Client: Which surface does this nanobody cover? Its target is a VRR-NUC domain-containing protein from unclassified Muribaculaceae.

Target: MNLESKIQNKIIKRYKAMGYLVVKISLCNLNGFPDLMLLKDGKASFVEVKRPGQQPRPLQEYRLKELRDAGFDAFVLTE

Starting nanobody: QVQLQESGGGLVQAGGSLRLSCAASGNSFSTYVMGWYRQAPGKEREFVAAIDYSGSTNYADSVKGRFTISRDNAKNTVYLQMNSLKPEDTAVYYCASLLGPYWGQGTQVTVSS

Folding the sequences together gives this model.
């Protein structure tokens, strides 16, 4: 299991323990879409998972911006 | 953008208590998932505790029952109450925003036997 997958699994476990419904997005018609969707209290947040020091690719940044413009929390997590 | 400043660290005897504080400034503090991490010399940084906007929490197994994370949204501050401290809790403690790589400078906690 690579470092990014290990980080993703830790994030999934942490948010599930805090009461979130966590959805891993395995297949999406939009390239660069965030890896995780976090659902709680009628709200959705979108998370792109990266290794420490790694930046989102330009298309991933574009998707995060689209989600923010649509009114959602969208962010990068490295741990 | 978020700026984080930890305080409250120090030297304490085993079995003692400390309360760490993390003052946050910047956008949207109330929507953040905030957390504490720690790093001992020669070891990888490890997760300690997290708290979300609603007050829901999660703890590392090594600190469950001894540490309590809390937040005061009016003061934009997150706290870590550390009880029953052990020498193995000795580390630099970092406050973190889980919106990215925003970390405080860290505060040293040293637990002597």
């Amino acid at each position: 299991m690579n470092l990014e997958s290990k980080i993703q699994n830790k994030i999934i476990k942490r948010y599930k323990a805090m009461g979130y419904l966590v959805v891993k997005i395995s297949l999406c018609n939009l390239n660069g879409f965030p890896d995780l969707m976090l659902l709680k209290d009628g709200k959705a947040s979108f998370v792109e998972v990266k290794r420490p020091g790694q930046q989102p690719r330009p298309l991933q940044e574009y998707r995060l911006k689209e989600l923010r413009d649509a009114g959602f929390d969208a962010f990068v997590l490295t741990e | 953008q978020v700026q984080l400043q930890e305080s409250g660290g120090g030297l304490v005897q085993a079995g003692g208590s400390l309360r760490l504080s993390c003052a946050a400034s910047g956008n949207s503090f109330s929507t953040y998932v905030m957390g504490w991490y720690r790093q001992a010399p020669g070891k990888e940084r490890e997760f300690v505790a997290a708290i979300d906007y609603s007050g829901s929490t999660n703890y590392a197994d090594s600190v469950k029952g001894r540490f309590t994370i809390s937040r005061d949204n009016a003061k934009n501050t997150v706290y870590l109450q550390m009880n029953s401290l052990k020498p193995e809790d000795t580390a630099v403690y970092y406050c973190a925003s889980l919106l990215g790589p925003y970390w405080g400078q860290g505060t040293q906690v040293t637990v002597s036997s």

Consultant: It covers one side of a helix and the neighboring strands and loops. All structures and binding outcomes here are computed predictions rather than measurements. Numbering is sequential along each chain, not by antibody convention. Each round mutates the reference, the best design so far.

Client: Round one makes D52P, S54Q and G100P. Asp52 bonds to target Tyr20 and Lys40, Ser54 to Lys40, and Gly100 grazes target Val76. What happens?

Consultant: The set is predicted to be harmless, and the reference stays. The Lys40 salt bridge disappears, but proline packing against target Met18 and Phe75 may compensate.

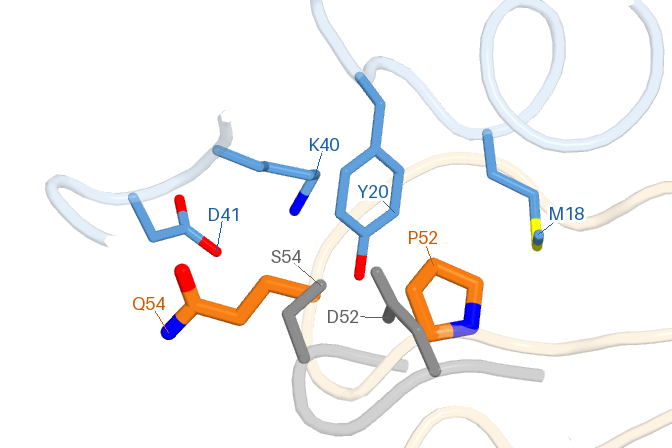
D52P and S54Q (old side chains gray, new orange) beside target Met18, Tyr20 and Lys40 (blue). In every panel, a dashed line is a polar contact in that particular model; the text counts only contacts that most of the models share.

Client: What about Y53W, L99F and P101L? Tyr53 hydrogen-bonds to target Asp41, Leu99 meets target Phe75, and Pro101 has no regular partner.

Consultant: They rank about level, leaving the reference unchanged. Trp53 meets target Tyr20 and Lys43, and Phe99 adds target Tyr15 and Leu77, perhaps offsetting the lost hydrogen bond.

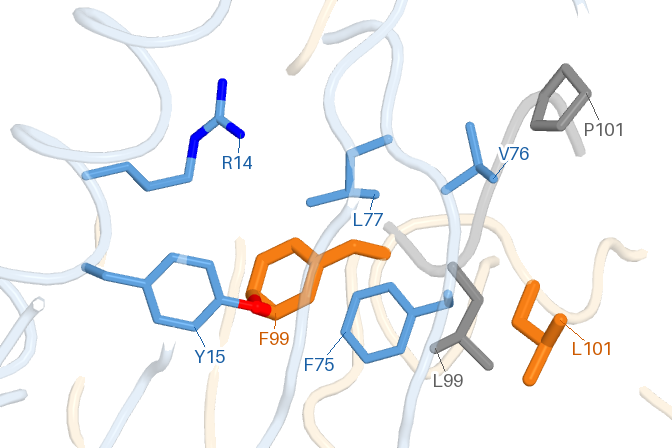
L99F and P101L with target Tyr15, Phe75 and Leu77.

Client: And L98R with L99G? Leu98 skims target Arg14, Tyr15, Phe75 and Leu77, while Leu99 rests against Phe75.

Consultant: This pair ranks higher and becomes the reference. Arg98 salt-bridges target Asp73 and lies against Phe75, while Gly99 makes a backbone hydrogen bond with target Glu79. Either mutation could explain the gain.

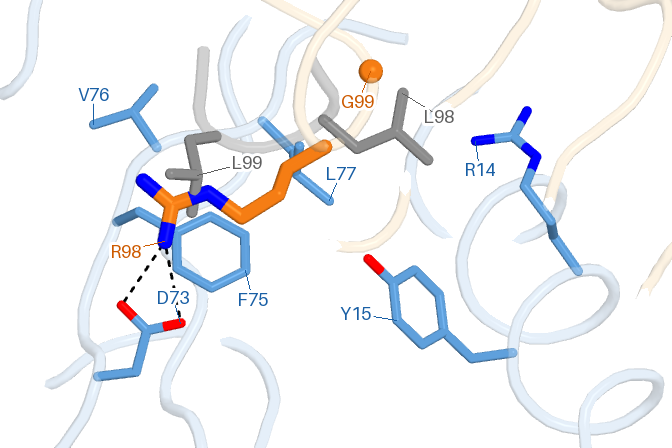
L98R and L99G near target Asp73 and Phe75.

Client: How about D52N and Y53I, where Asp52 holds target Tyr20 and Lys40, and Tyr53 bonds to target Asp41?

Consultant: They are computed to be strongly unfavorable and are dropped. No reliable binding arrangement emerges, possibly because asparagine lacks the charge and isoleucine the hydroxyl those partners need.

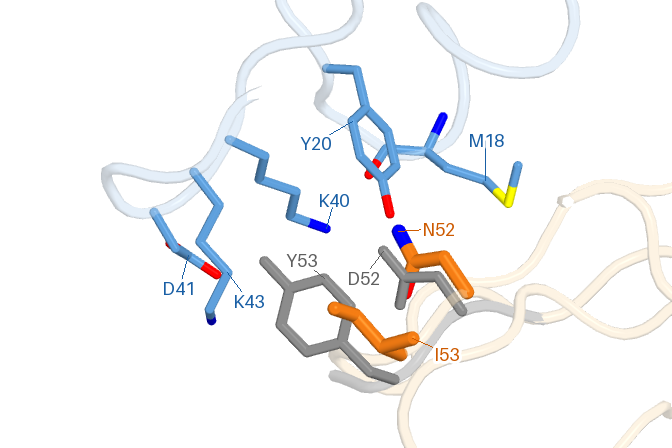
D52N and Y53I overlaid on the earlier pose, with target Tyr20, Lys40 and Asp41.

Client: Next come F29S and N58S. Phe29 has no lasting contact, and Asn58 touches target Arg14 and Ala17.

Consultant: These are predicted to be helpful and enter the reference. Ser29 brushes target Asp73, and Ser58 keeps only Arg14. The contacts do not explain the improvement.

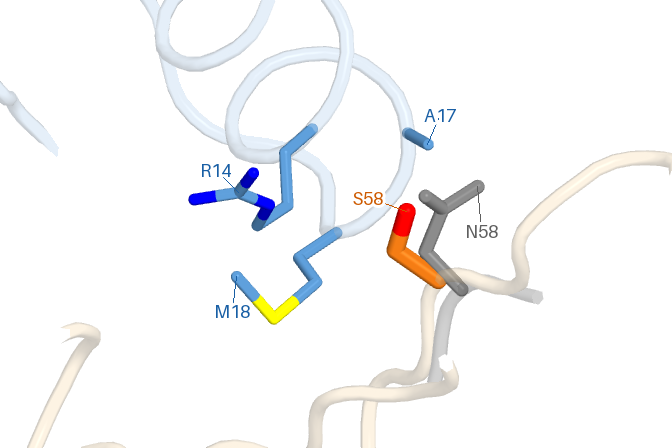
N58S beside target Arg14 and Ala17.

Client: What of S58K and P101I? Ser58 sits against target Arg14, and Pro101 grazes target Val76.

Consultant: The variant ranks far lower and is set aside. Its placement is uncertain, though lysine beside Arg14 could bring charge repulsion.

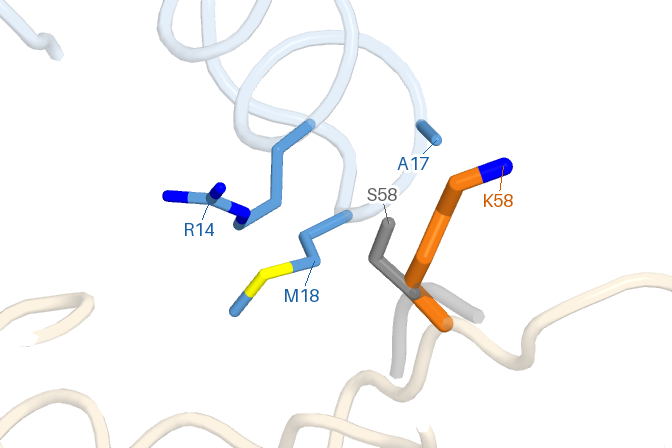
S58K with target Arg14, Ala17 and Met18.

Client: And S29K with R98M? Ser29 brushes target Asp73, while Arg98 pairs with Asp73 and touches target Phe75.

Consultant: The ranking hardly moves, so the reference stands. Lys29 makes only glancing contacts, and Met98 leans on target Arg14, suggesting that packing can replace the salt bridge.

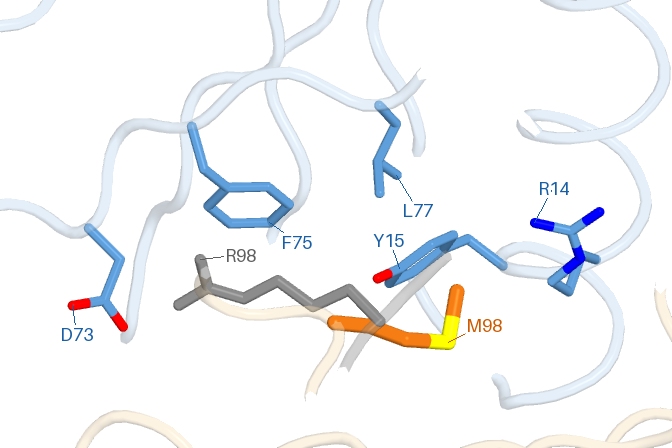
R98M near target Arg14, Asp73 and Phe75.

Client: Round eight brings S28T, Y32M and A50Y. Ser28 has no stable partner, Tyr32 skims target Tyr20, Asp41 and Lys43, and Ala50 meets target Arg14 and Met18.

Consultant: Together they are computed to be favorable, giving a new reference. Thr28 and Met32 contribute little direct contact, but Tyr50 adds target Tyr15, and binder Val33 and Asp52 gain Met18. Fuller helix coverage may help, though no mutation is isolated.

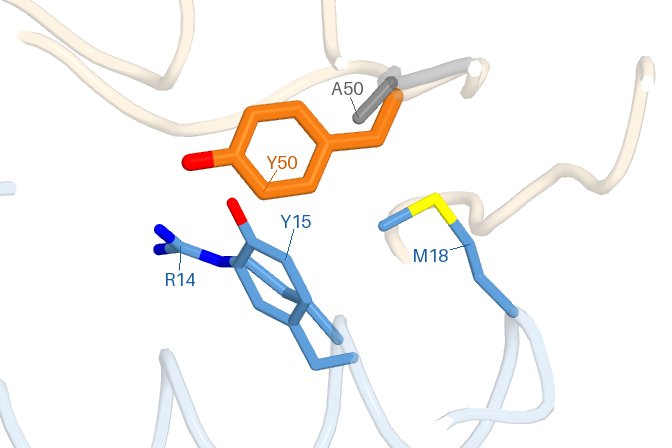
A50Y with target Arg14, Tyr15 and Met18.

Client: How do I51F, G99L and P101S fare? The old residues lightly touch the target at Met18, Leu77 through Glu79, and Val76, respectively.

Consultant: They are predicted to be very harmful, and none is kept. There is no dependable pose to explain why. The starting design accommodates Leu99, so leucine alone is a doubtful culprit.

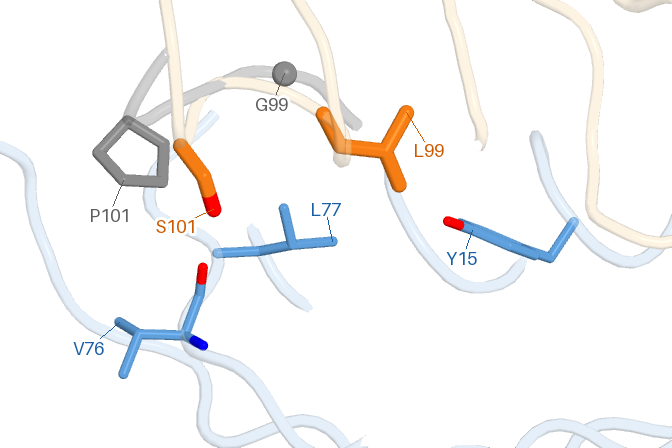
G99L and P101S overlaid on the earlier pose, with target Val76 and Leu77.

Client: What about V33F, Y50R and T57G? Val33 and Tyr50 cover target Tyr15 and Met18, Tyr50 also meets target Arg14, and Thr57 grazes that helix.

Consultant: This ranks far below the reference, which stays. The complex is unresolved, but Phe33 might crowd the helix, and Arg50 might repel Arg14.

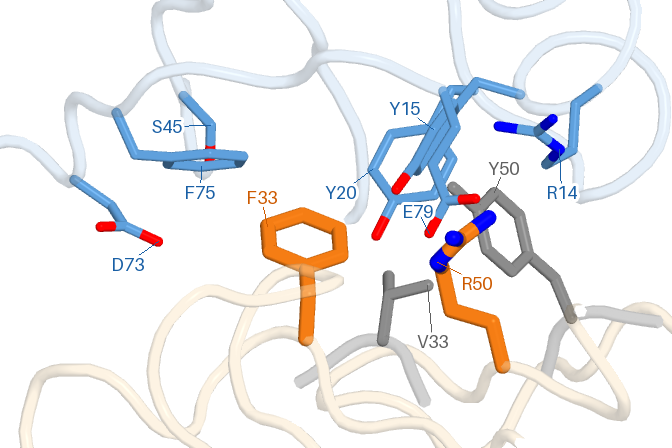
V33F and Y50R with target Arg14, Tyr15 and Phe75.

Client: And Y50A with R98Y? Tyr50 covers target Arg14, Tyr15 and Met18, while Arg98 engages target Asp73 and Phe75.

Consultant: The pair ranks far higher and takes over as reference. Tyr98 hydrogen-bonds to target Arg14 and nestles among Arg14, Tyr15, Phe75 and Leu77, while Ala50 retains Arg14 and Met18. A ring tipped with a hydroxyl plausibly suits this oily patch with its polar edge, although both mutations may contribute.

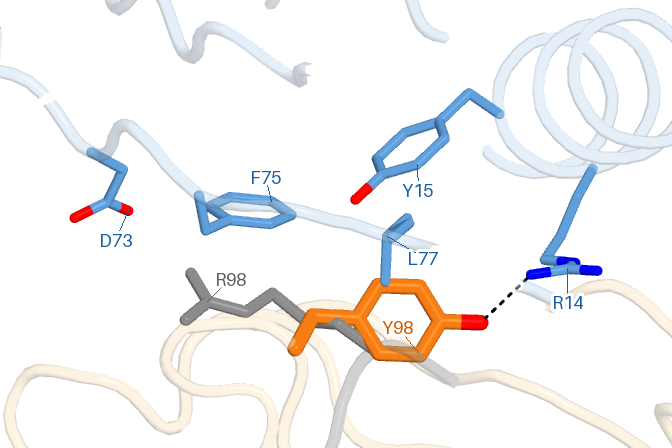
R98Y with target Arg14, Tyr15, Phe75 and Leu77.

Client: Next are A50G, D52I and T57F. Ala50 meets target Arg14 and Met18, Asp52 bonds to target Tyr20 and Lys40, and Thr57 skims the helix.

Consultant: The combination is computed to be highly unfavorable and is discarded. No trustworthy pose results. Losing Asp52's bonds may matter, but round one tolerates proline there, so that cannot be the whole explanation.

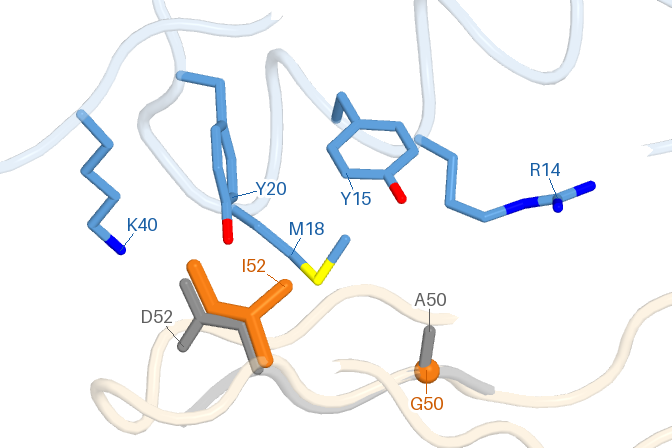
D52I and A50G overlaid on the earlier pose, with target Met18, Tyr20 and Lys40.

Client: What do Y53W and Y98N do? Tyr53 contacts target Asp41 and Lys43, and Tyr98 spans target Arg14, Tyr15, Phe75 and Leu77.

Consultant: They rank much lower, so the reference holds. Trp53 trades its hydrogen bond for target Tyr20 contact, and Asn98 keeps only Phe75. Since round two tolerates Trp53, losing the Tyr98 ring seems the likelier cause.

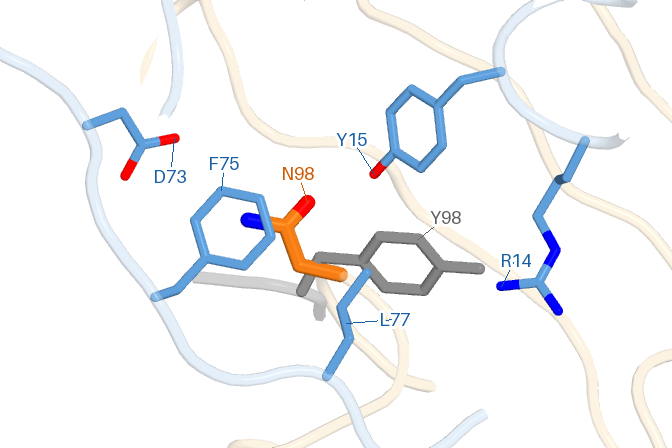
Y98N near target Arg14, Tyr15 and Phe75.

Client: And S58W with Y98L, where Ser58 touches target Arg14 and Tyr98 fills that same patch?

Consultant: These are predicted to be severely harmful and are left out. Trp58 adds target Met18, Leu98 only skims the patch, and the nanobody shifts. Its Tyr37 and Arg45 lose their bonds to the target, probably adding to the cost.

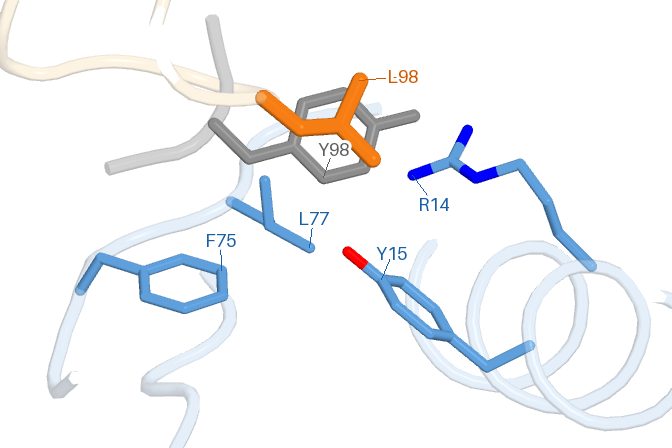
Y98L beside target Arg14, Tyr15, Phe75 and Leu77.

Client: How about S54Y and P101V? Ser54 hydrogen-bonds to target Lys40, and Pro101 brushes target Val76.

Consultant: The result ranks far lower, and the reference remains. Val101 makes little contact. Tyr54 gives up Lys40 for target Asp41, while binder Tyr53 loses its hold on Asp41 and Lys43, suggesting that the new ring displaces its neighbor.

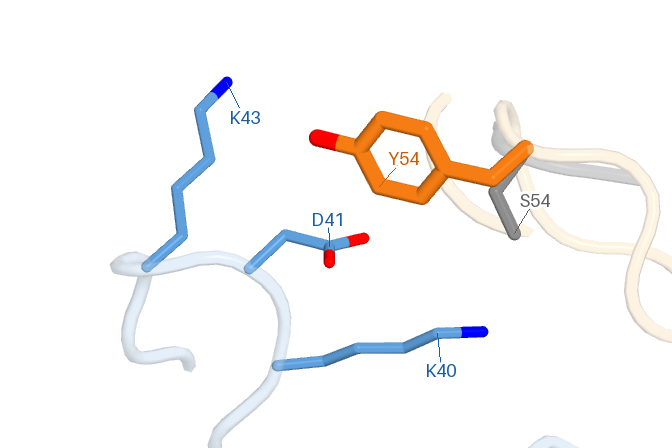
S54Y with target Lys40, Asp41 and Lys43.

Client: What of M32Y and Y98N? Met32 grazes target Lys43 and Asp73, and Tyr98 bridges the target's helix and strand.

Consultant: They are computed to be very unfavorable, and neither is retained. Tyr32 stays peripheral, binder Tyr53 loses target Asp41, and Asn98 again reaches only target Phe75. Asparagine is probably too small and polar here.

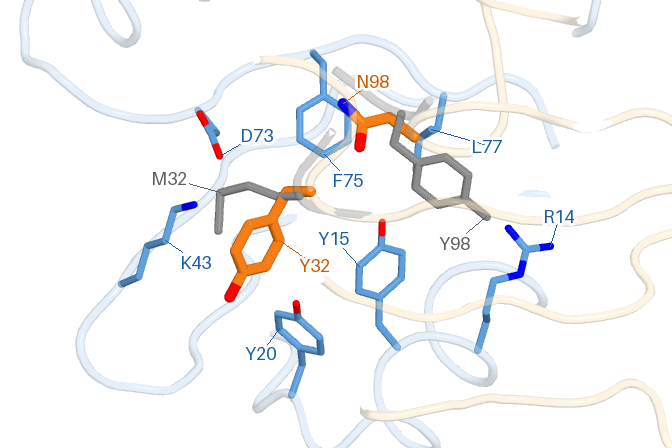
Y98N and M32Y with target Tyr15, Lys43 and Phe75.

Client: And Y53W, S58N and Y98L? Tyr53 holds target Asp41 and Lys43, Ser58 meets target Arg14, and Tyr98 occupies its patch.

Consultant: This variant ranks far lower and is not adopted. Trp53 makes only faint contacts, Asn58 moves to target Ala17, and Leu98 lies against target Arg14 and Tyr15. Losing both tyrosines' hydrogen bonds likely contributes.

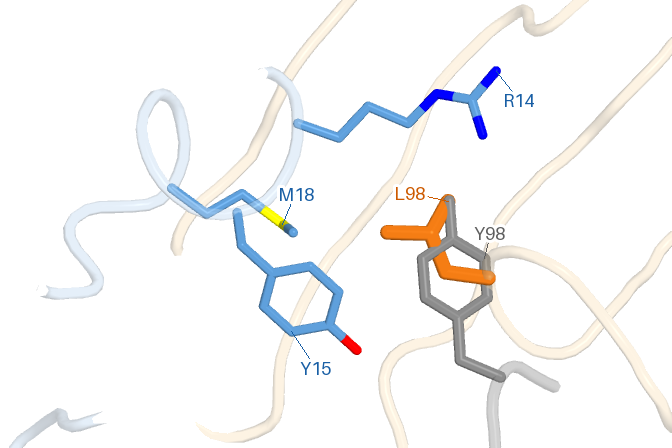
Y98L, with the old binder overlaid on the new pose, near target Arg14 and Tyr15.

Client: Which design comes out best overall?

Consultant: The reference from round eleven, which ranks far higher than the start and has a confidently predicted interface. It carries S28T, F29S, Y32M, N58S, L98Y and L99G.

Final nanobody: QVQLQESGGGLVQAGGSLRLSCAASGNTSSTMVMGWYRQAPGKEREFVAAIDYSGSTSYADSVKGRFTISRDNAKNTVYLQMNSLKPEDTAVYYCASYGGPYWGQGTQVTVSS

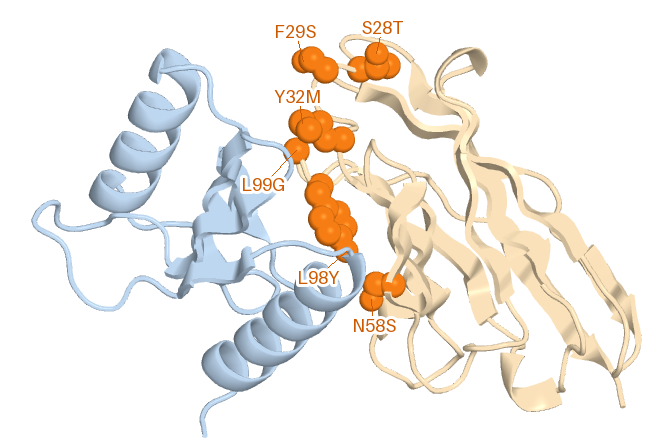
The final complex, with the target pale blue, the binder pale orange and side chains differing from the start as orange spheres.

Client: So what does this target want from a binder?

Consultant: The predictions favor tyrosine at binder position 98, bonding to target Arg14 and covering Tyr15, Phe75 and Leu77. Against the target helix, they favor compact Val33 and Ser58, with alanine or tyrosine accommodated at 50. Binder Asp52, Tyr53, Ser54 and Ser56 supply an acid and hydroxyls for target Tyr20, Lys40 and Asp41. In the binder's framework, Tyr37 and Phe47 meet target Arg14, while Tyr37, Arg45 and Trp103 hold target Glu79.

The predictions disfavor replacing binder Tyr98 with asparagine or leucine, placing positive charge at 50 or 58, and adding bulky rings at 33, 54 or 58. Because every round combines mutations, each of these single-position preferences remains an inference.